The target was FliS, a bacterial flagellar protein: MQNYTTLNNRRPNMNPYLVKDILEATQQQLVIKLYDLAIVSCKKHELRKTNNAIQALIDALNFEEENASQIATGLFKLYKYCQDQMRNSNYPIVVRILSELRESWVSVFNNN

The starting binder was this nanobody: EVQLVESGGGLVQAGGSLRLSCVASGIDFSSAVLAWYRQPPGNERDWVATILLSMTFYADSVKGRFTVSRDNAKNTLYLQMNSLEPEDTATYYCWDDENSIWGQGTLVTVSS

Modelled complex:
């Protein structure tokens, strides 16, 4: 499971503890939004848009934590697999995989 | 040399079960993205299931009836097929994504 621990000063003049909670939620929402963009563009058979959204998911992977690095490596390979399937016009595979991963992330965010 | 060899196909009555095997050589098996596909007679090759580490994904048509698994010590990918129906009749292929290679396939015939 990938850890989600990024801090950002996006809302000046807010209580620092509230900003931390909002920033964590914003990063969770960003990941979900990237999945949604990839899934929607995949259903429209839009190769470049889909693979750019998947690339953003790849770029967001954190390999620095030792225990998380195995999960990040697995996700990296799975995202690359999806990009390859897009290049072969195998859209239903990509929709299925990304949709199930999205549901897994939502579950993690709701239970954390 | 990278090689995938499927086995375990045969004739089975509807409602029956069968387990397919795919023995891999020449790949980094424990970290591979592996998949099962099937080609019904006179039709295109359809995706069945994909596995990476502990993550598994299934086509809607087989979810709940088929289970993909692997044994890293034996470099073997499995497909357990339960509640078989005549529509499951096909040649089943395993696929290794990194090397883009297919096995030779194993025929499954489900009689009514």
């Amino acid at each position: 499971m990938q850890n989600y621990t990024t801090l950002n000063n996006r809302r000046p003049n807010m209580n620092p503890y509230l900003v931390k909670d909002i920033l964590e939620a914003t990063q969770q929402q960003l990941v979900i939004k990237l999945y949604d963009l990839a899934i929607v563009s995949c259903k429209k058979h839009e190769l470049r848009k889909t693979n750019n959204a998947i690339q953003a998911l790849i770029d967001a992977l954190n390999f620095e934590e030792e225990n998380a690095s195995q999960i990040a490596t697995g996700l990296f390979k799975l995202y690359k697999y999806c990009q390859d399937q897009m290049r072969n016009s195998n859209y239903p595979i990509v929709v299925r995989i990304l949709s199930e991963l999205r549901e897994s992330w939502v579950s993690v965010f709701n239970n954390n | 040399e990278v090689q995938l060899v499927e086995s375990g196909g045969g004739l089975v009555q509807a409602g029956g079960s069968l387990r397919l095997s795919c023995v891999a050589s020449g790949i980094d098996f424990s970290s591979a993205v592996l998949a099962w596909y099937r080609q019904p007679p006179g039709n295109e090759r359809d995706w069945v299931a994909t596995i990476l580490l502990s993550m598994t994904f299934y086509a809607d048509s087989v979810k709940g009836r088929f289970t993909v698994s692997r044994d890293n010590a034996k470099n073997t990918l499995y497909l357990q097929m339960n509640s078989l129906e005549p529509e499951d009749t096909a040649t089943y292929y395993c696929w290794d994504d990194e090397n883009s290679i297919w096995g030779q396939g194993t025929l499954v015939t489900v009689s009514s």

The site lay on the helices of FliS, where hydrophobic Leu78, Ile93, Ile97 and Leu101 and aromatic Tyr81 sat among charged Lys77, Asp84, Arg96 and Glu100. The nanobody met it with all three CDR loops and part of its framework. Residues are numbered sequentially along each chain, without an antibody numbering scheme.

Every structure and every change in binding described here was computed, and none was measured. Each trial made one mutation in the reference, meaning the best design up to that point.

## Trial 1: L52F

We began with L52F, in CDR2, where the binder's Leu52 rested against Gly74, Lys77 and Leu78 of the target. Taken on its own, the mutation appeared to disfavor predicted binding strongly, and the model could no longer place the nanobody with confidence. A glycine leaves a shallow hollow on a helix, and a rigid aromatic ring may have been too broad for it.

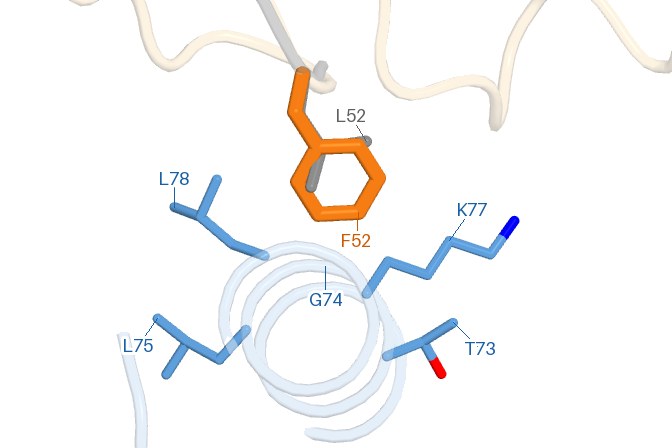
L52F laid onto the reference pose near target Gly74, Lys77 and Leu78, with the old side chain gray, the new one orange and target residues blue. The close-ups each come from a single predicted structure, whose polar contacts are dashed; the description keeps to bonds found in a majority of the models.

## Trial 2: S31R

S31R changed a CDR1 serine that hydrogen-bonded to the target's Lys77, in part through backbone. The reference was predicted to remain by far the better binder. No reliable pose emerged, plausibly because arginine brought bulk and positive charge right next to a lysine.

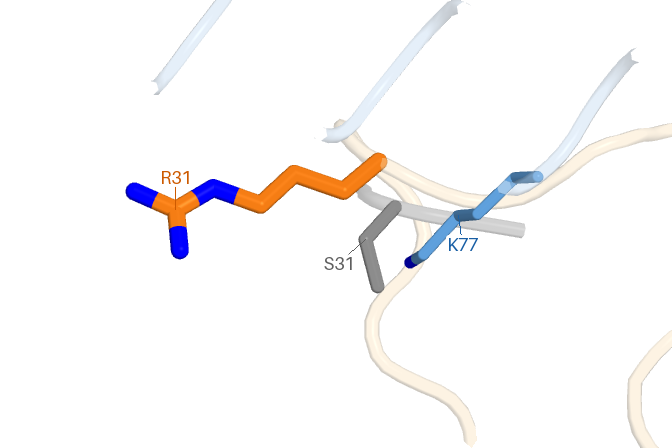
S31R beside target Lys77.

## Trial 3: M55K

Back in CDR2, M55K replaced a methionine that leaned on the target's Leu78. With lysine in place, FliS was engaged far worse than by the reference, according to the model, and the docking became uncertain. Lysine is about as long as methionine, but its charged tip was probably costly on a greasy patch.

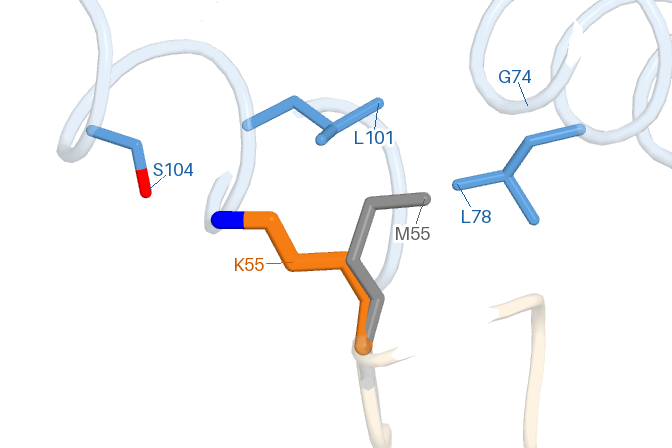
M55K overlaid on the reference pose near target Leu78 and Leu101.

## Trial 4: F57Q

F57Q took away a CDR2 ring that spanned the target's Leu78, Ile97 and Glu100. The mutation severely compromised predicted affinity and left no dependable complex. A polar amide was presumably a poor substitute for a broad hydrophobic face.

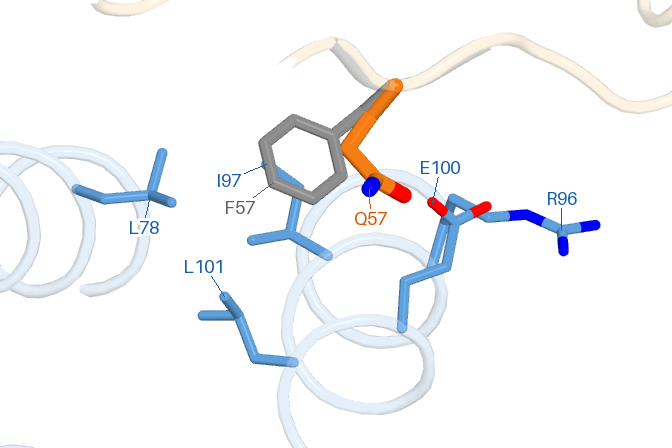
F57Q superposed on the reference pose, with target Leu78, Ile97 and Glu100.

## Trial 5: D97M

In CDR3, the binder's Asp97 lay against the target's Tyr81 and close to the like charge of its Asp84. We tried D97M, and modelled binding dropped sharply. The nanobody's position became doubtful, although the mutation removed an apparent repulsion. Aspartate may have offered something that mattered more, such as a short side chain or support for the loop's shape.

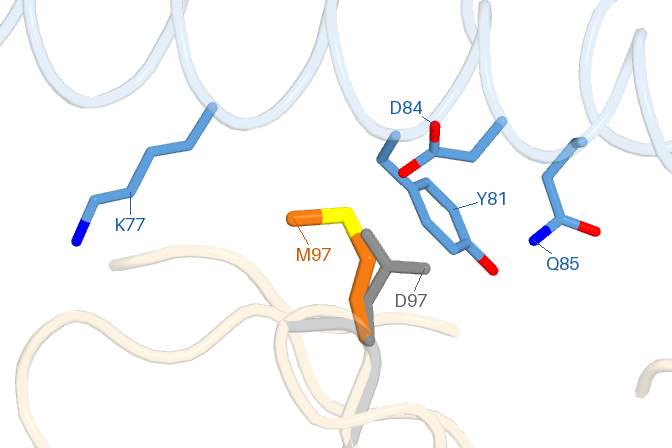
D97M set onto the reference pose near target Tyr81 and Asp84.

## Trial 6: D97K

D97K reversed the charge of that same aspartate, next to the target's Tyr81 and Asp84. By itself, it appeared to weigh heavily against binding in the prediction. A salt bridge to Asp84 was conceivable, but the model settled on no trustworthy arrangement. Two long replacements had now fared alike, suggesting that the neighboring charge was a poor guide to this position.

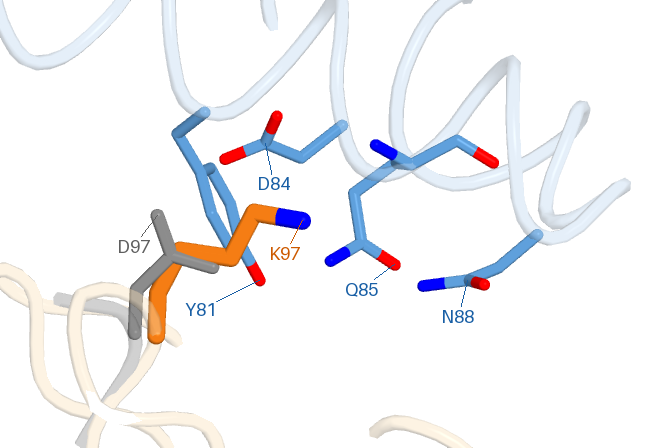
D97K laid onto the reference pose near target Tyr81, Asp84 and Gln85.

## Trial 7: W95I

W95I shrank a tryptophan at the base of CDR3 that only grazed the target's Tyr81 and Gln85. The reference was expected to outbind this variant by a wide margin, and the variant could not be docked convincingly. Such light contacts did not explain the loss. Perhaps the ring braced the nanobody's own binding surface.

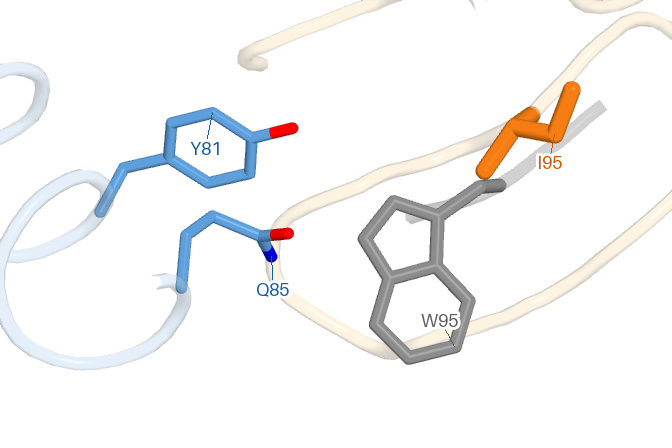
W95I near target Tyr81 and Gln85.

## Trial 8: F57V

F57V returned to the binder's ring over target Leu78, Ile97 and Glu100, this time with a small hydrophobic residue. With valine there, predicted engagement was much poorer than the reference's, and again no pose was credible. Together with the glutamine result, this suggested that the position needed the ring's reach and area, beyond simple greasiness.

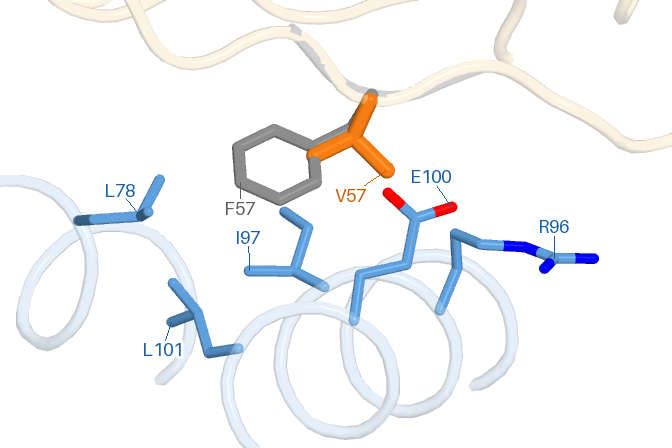
F57V overlaid on the reference pose, with target Leu78, Ile97 and Glu100.

## Trial 9: V33L

V33L lengthened a CDR1 side chain that touched the target's Lys77 and Tyr81. The mutation boosted predicted affinity, and this design became the reference. Leu33 kept the contact with Tyr81 and now lay against the target's Leu78 in place of Lys77. The extra carbon probably let it reach hydrophobic surface that valine had left uncovered.

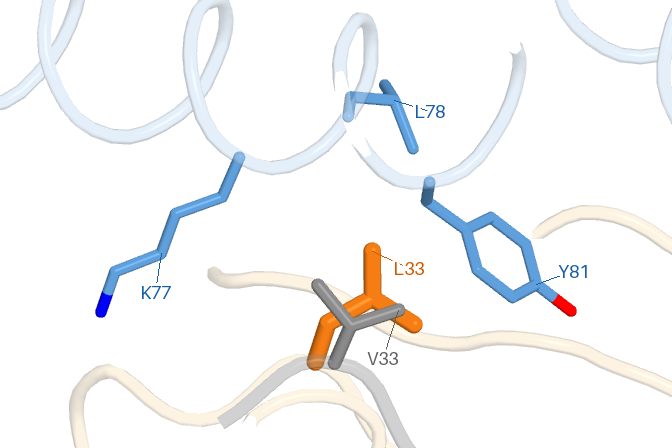
V33L among target Lys77, Leu78 and Tyr81.

## Trial 10: L33M

The binder's new Leu33 sat against target Leu78 and Tyr81. L33M was tried there, and binding fell steeply, per the model, leaving the complex ill defined. Methionine is hydrophobic too, but longer and unbranched, so the gain from leucine seemed to depend on its compact, forked shape.

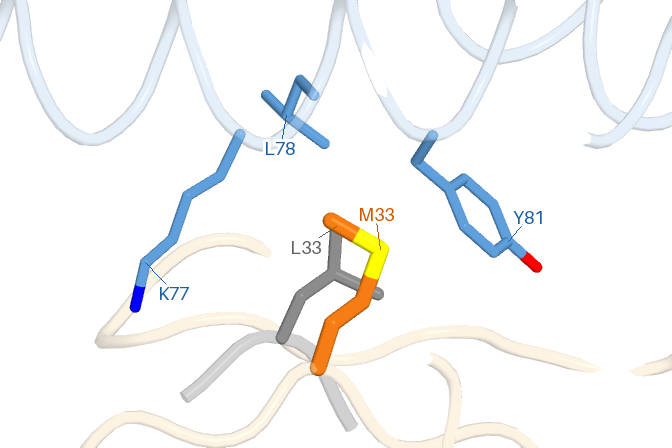
L33M near target Lys77, Leu78 and Tyr81.

## Trial 11: S54I

S54I altered a CDR2 serine that had no consistent contact with FliS. On its own, it appeared highly unfavorable to modelled binding. The isoleucine made no lasting contact either, so the interface offered no explanation. A bulky, beta-branched residue may have strained the turn of the loop.

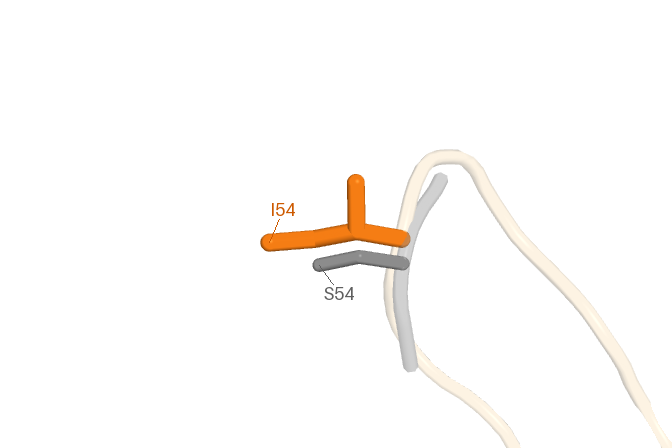
S54I, with no target residue close enough to be drawn.

## Trial 12: T50V

T50V exchanged a hydroxyl for a methyl in CDR2, where Thr50 both touched and hydrogen-bonded to the target's Tyr81. With this mutation, the reference was predicted to be outperformed, so Val50 was carried forward alongside Leu33. Valine gave up the hydrogen bond but stayed against the ring. A nonpolar neighbor of the same shape likely suited Tyr81 better, especially as the binder's Tyr37 still supplied a hydrogen bond.

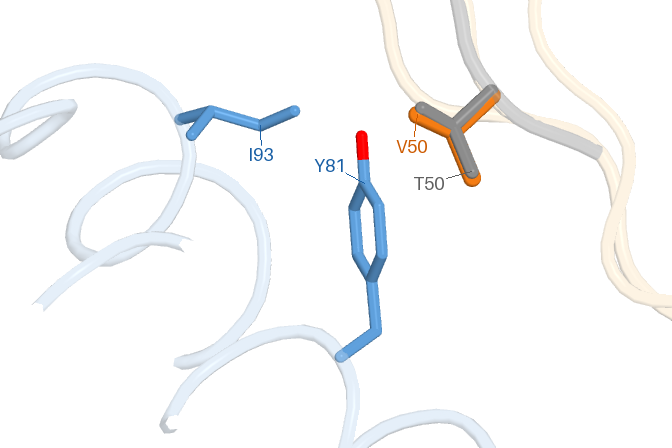
T50V near target Tyr81 and Ile93.

## Trial 13: M55F

M55F put a ring where the binder's Met55 met the target's Leu78. With it in place, FliS was predicted to be engaged less well than by the reference. Yet Phe55 touched both Leu78 and Leu101 of the target, and the binder's Phe57 also reached Leu101. The added contacts did not account for the decline, though a rigid ring may have fitted less comfortably than a pliable chain.

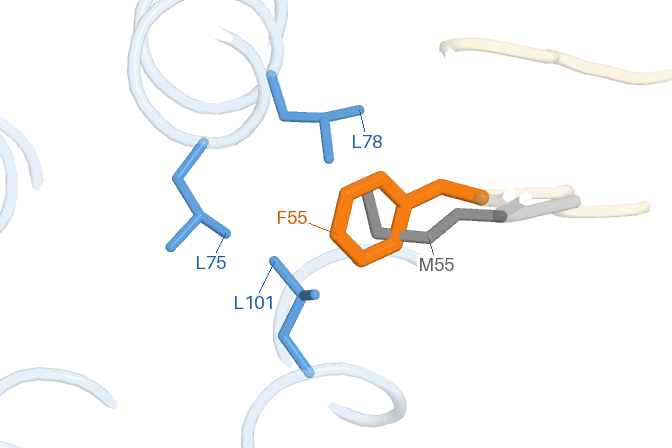
M55F near target Leu75, Leu78 and Leu101.

## Trial 14: L52M

L52M revisited the binder's leucine over target Gly74, Lys77 and Leu78. It raised the expected affinity and joined Leu33 and Val50 in a new reference. Met52 touched the same residues, while the binder's Phe57 gained a contact with the target's Leu101. A slender, flexible chain may have settled into the hollow at Gly74 better than either leucine or phenylalanine, letting the loop sit more snugly.

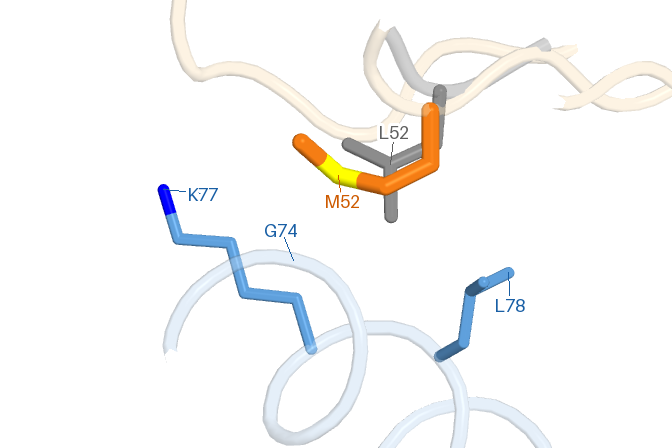
L52M against target Gly74, Lys77 and Leu78.

## Trial 15: M55I

We next tried M55I, at the binder's methionine resting on target Leu78, and computed binding dropped a long way. Ile55 only brushed that leucine, and elsewhere the binder's Glu98 lost a salt bridge with the target's Lys77. Isoleucine probably lacked the reach. Of the residues tried here, only methionine was at once long, flexible and uncharged.

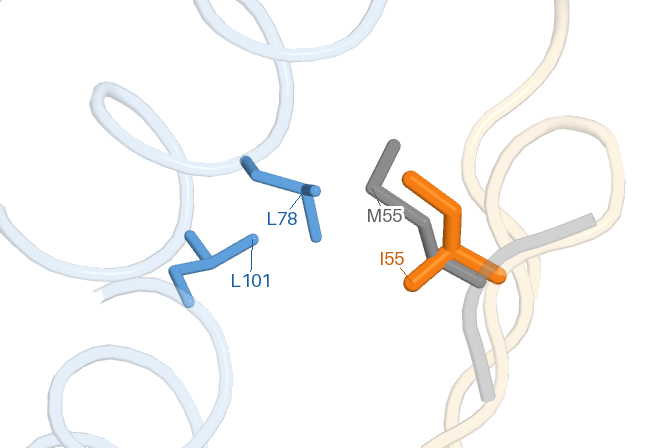
M55I near target Leu78 and Leu101.

## Trial 16: L33M

L33M came up again, now with Val50 and Met52 present and the binder's Leu33 touching target Lys77, Leu78 and Tyr81. Taken alone, it once more appeared to disfavor predicted binding greatly, with no well-defined pose. The preference for leucine's shape seemed to survive the changes around it.

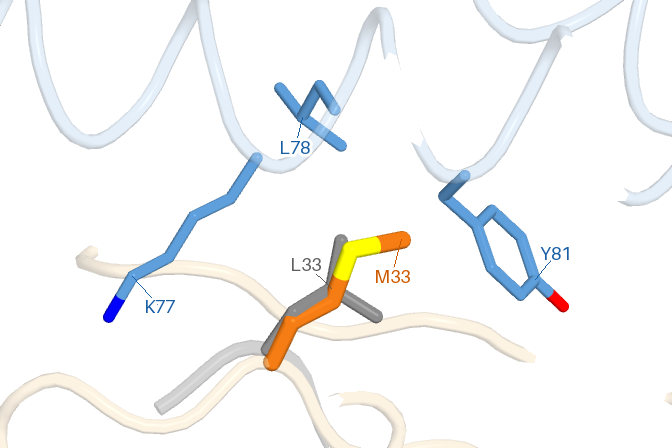
L33M in the later reference, near target Lys77, Leu78 and Tyr81.

## Trial 17: A32T

A32T enlarged a CDR1 alanine that made only glancing contact with the target's Lys77. The variant was predicted to roughly match the reference as a binder, and it was not adopted. Thr32 had no persistent contact with FliS, so this side chain probably contributed little either way.

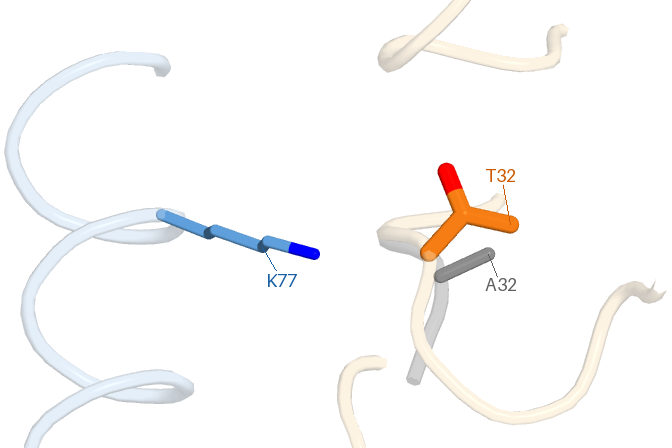
A32T near target Lys77.

## The design and its site

The best design overall carried V33L, T50V and L52M. It was predicted to bind far better than the starting nanobody, with a confidently modelled interface.

Its sequence was: EVQLVESGGGLVQAGGSLRLSCVASGIDFSSALLAWYRQPPGNERDWVAVIMLSMTFYADSVKGRFTVSRDNAKNTLYLQMNSLEPEDTATYYCWDDENSIWGQGTLVTVSS

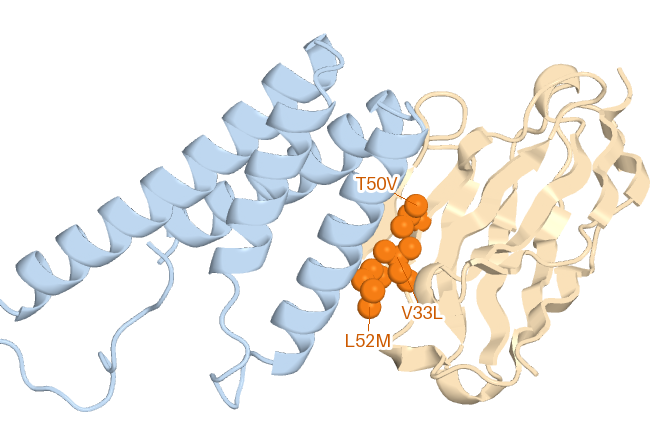
The whole final complex, with FliS pale blue, the nanobody pale orange and the side chains that differ from the start as orange spheres.

So what did FliS want? The predictions favored closely fitted hydrophobic side chains around its Leu78 and Tyr81. On the binder, that meant branched leucine at 33, small nonpolar valine at 50, flexible methionines at 52 and 55, and phenylalanine at 57, spanning the target's Leu78, Ile97, Glu100 and Leu101. Shape mattered as much as greasiness, since methionine beat leucine at 52 and lost to it at 33.

Polar contacts framed this core. The binder's Ser31 and Glu98 held the target's Lys77, and its Tyr37 hydrogen-bonded to Tyr81. In the framework, Asp60 and Lys63 paired with the target's Arg96 and Glu100, respectively, while Trp47 covered its Ile93 and Arg96. Of these binder residues only Ser31 was varied, so the importance of the others remained untested.

The predictions argued against positive charge at binder positions 31, 55 and 97, rings at 52 and 55, and smaller side chains at 55 and 57. They also favored keeping Ser54, Trp95 and Asp97, whose contacts gave little hint of how costly the tested replacements would be.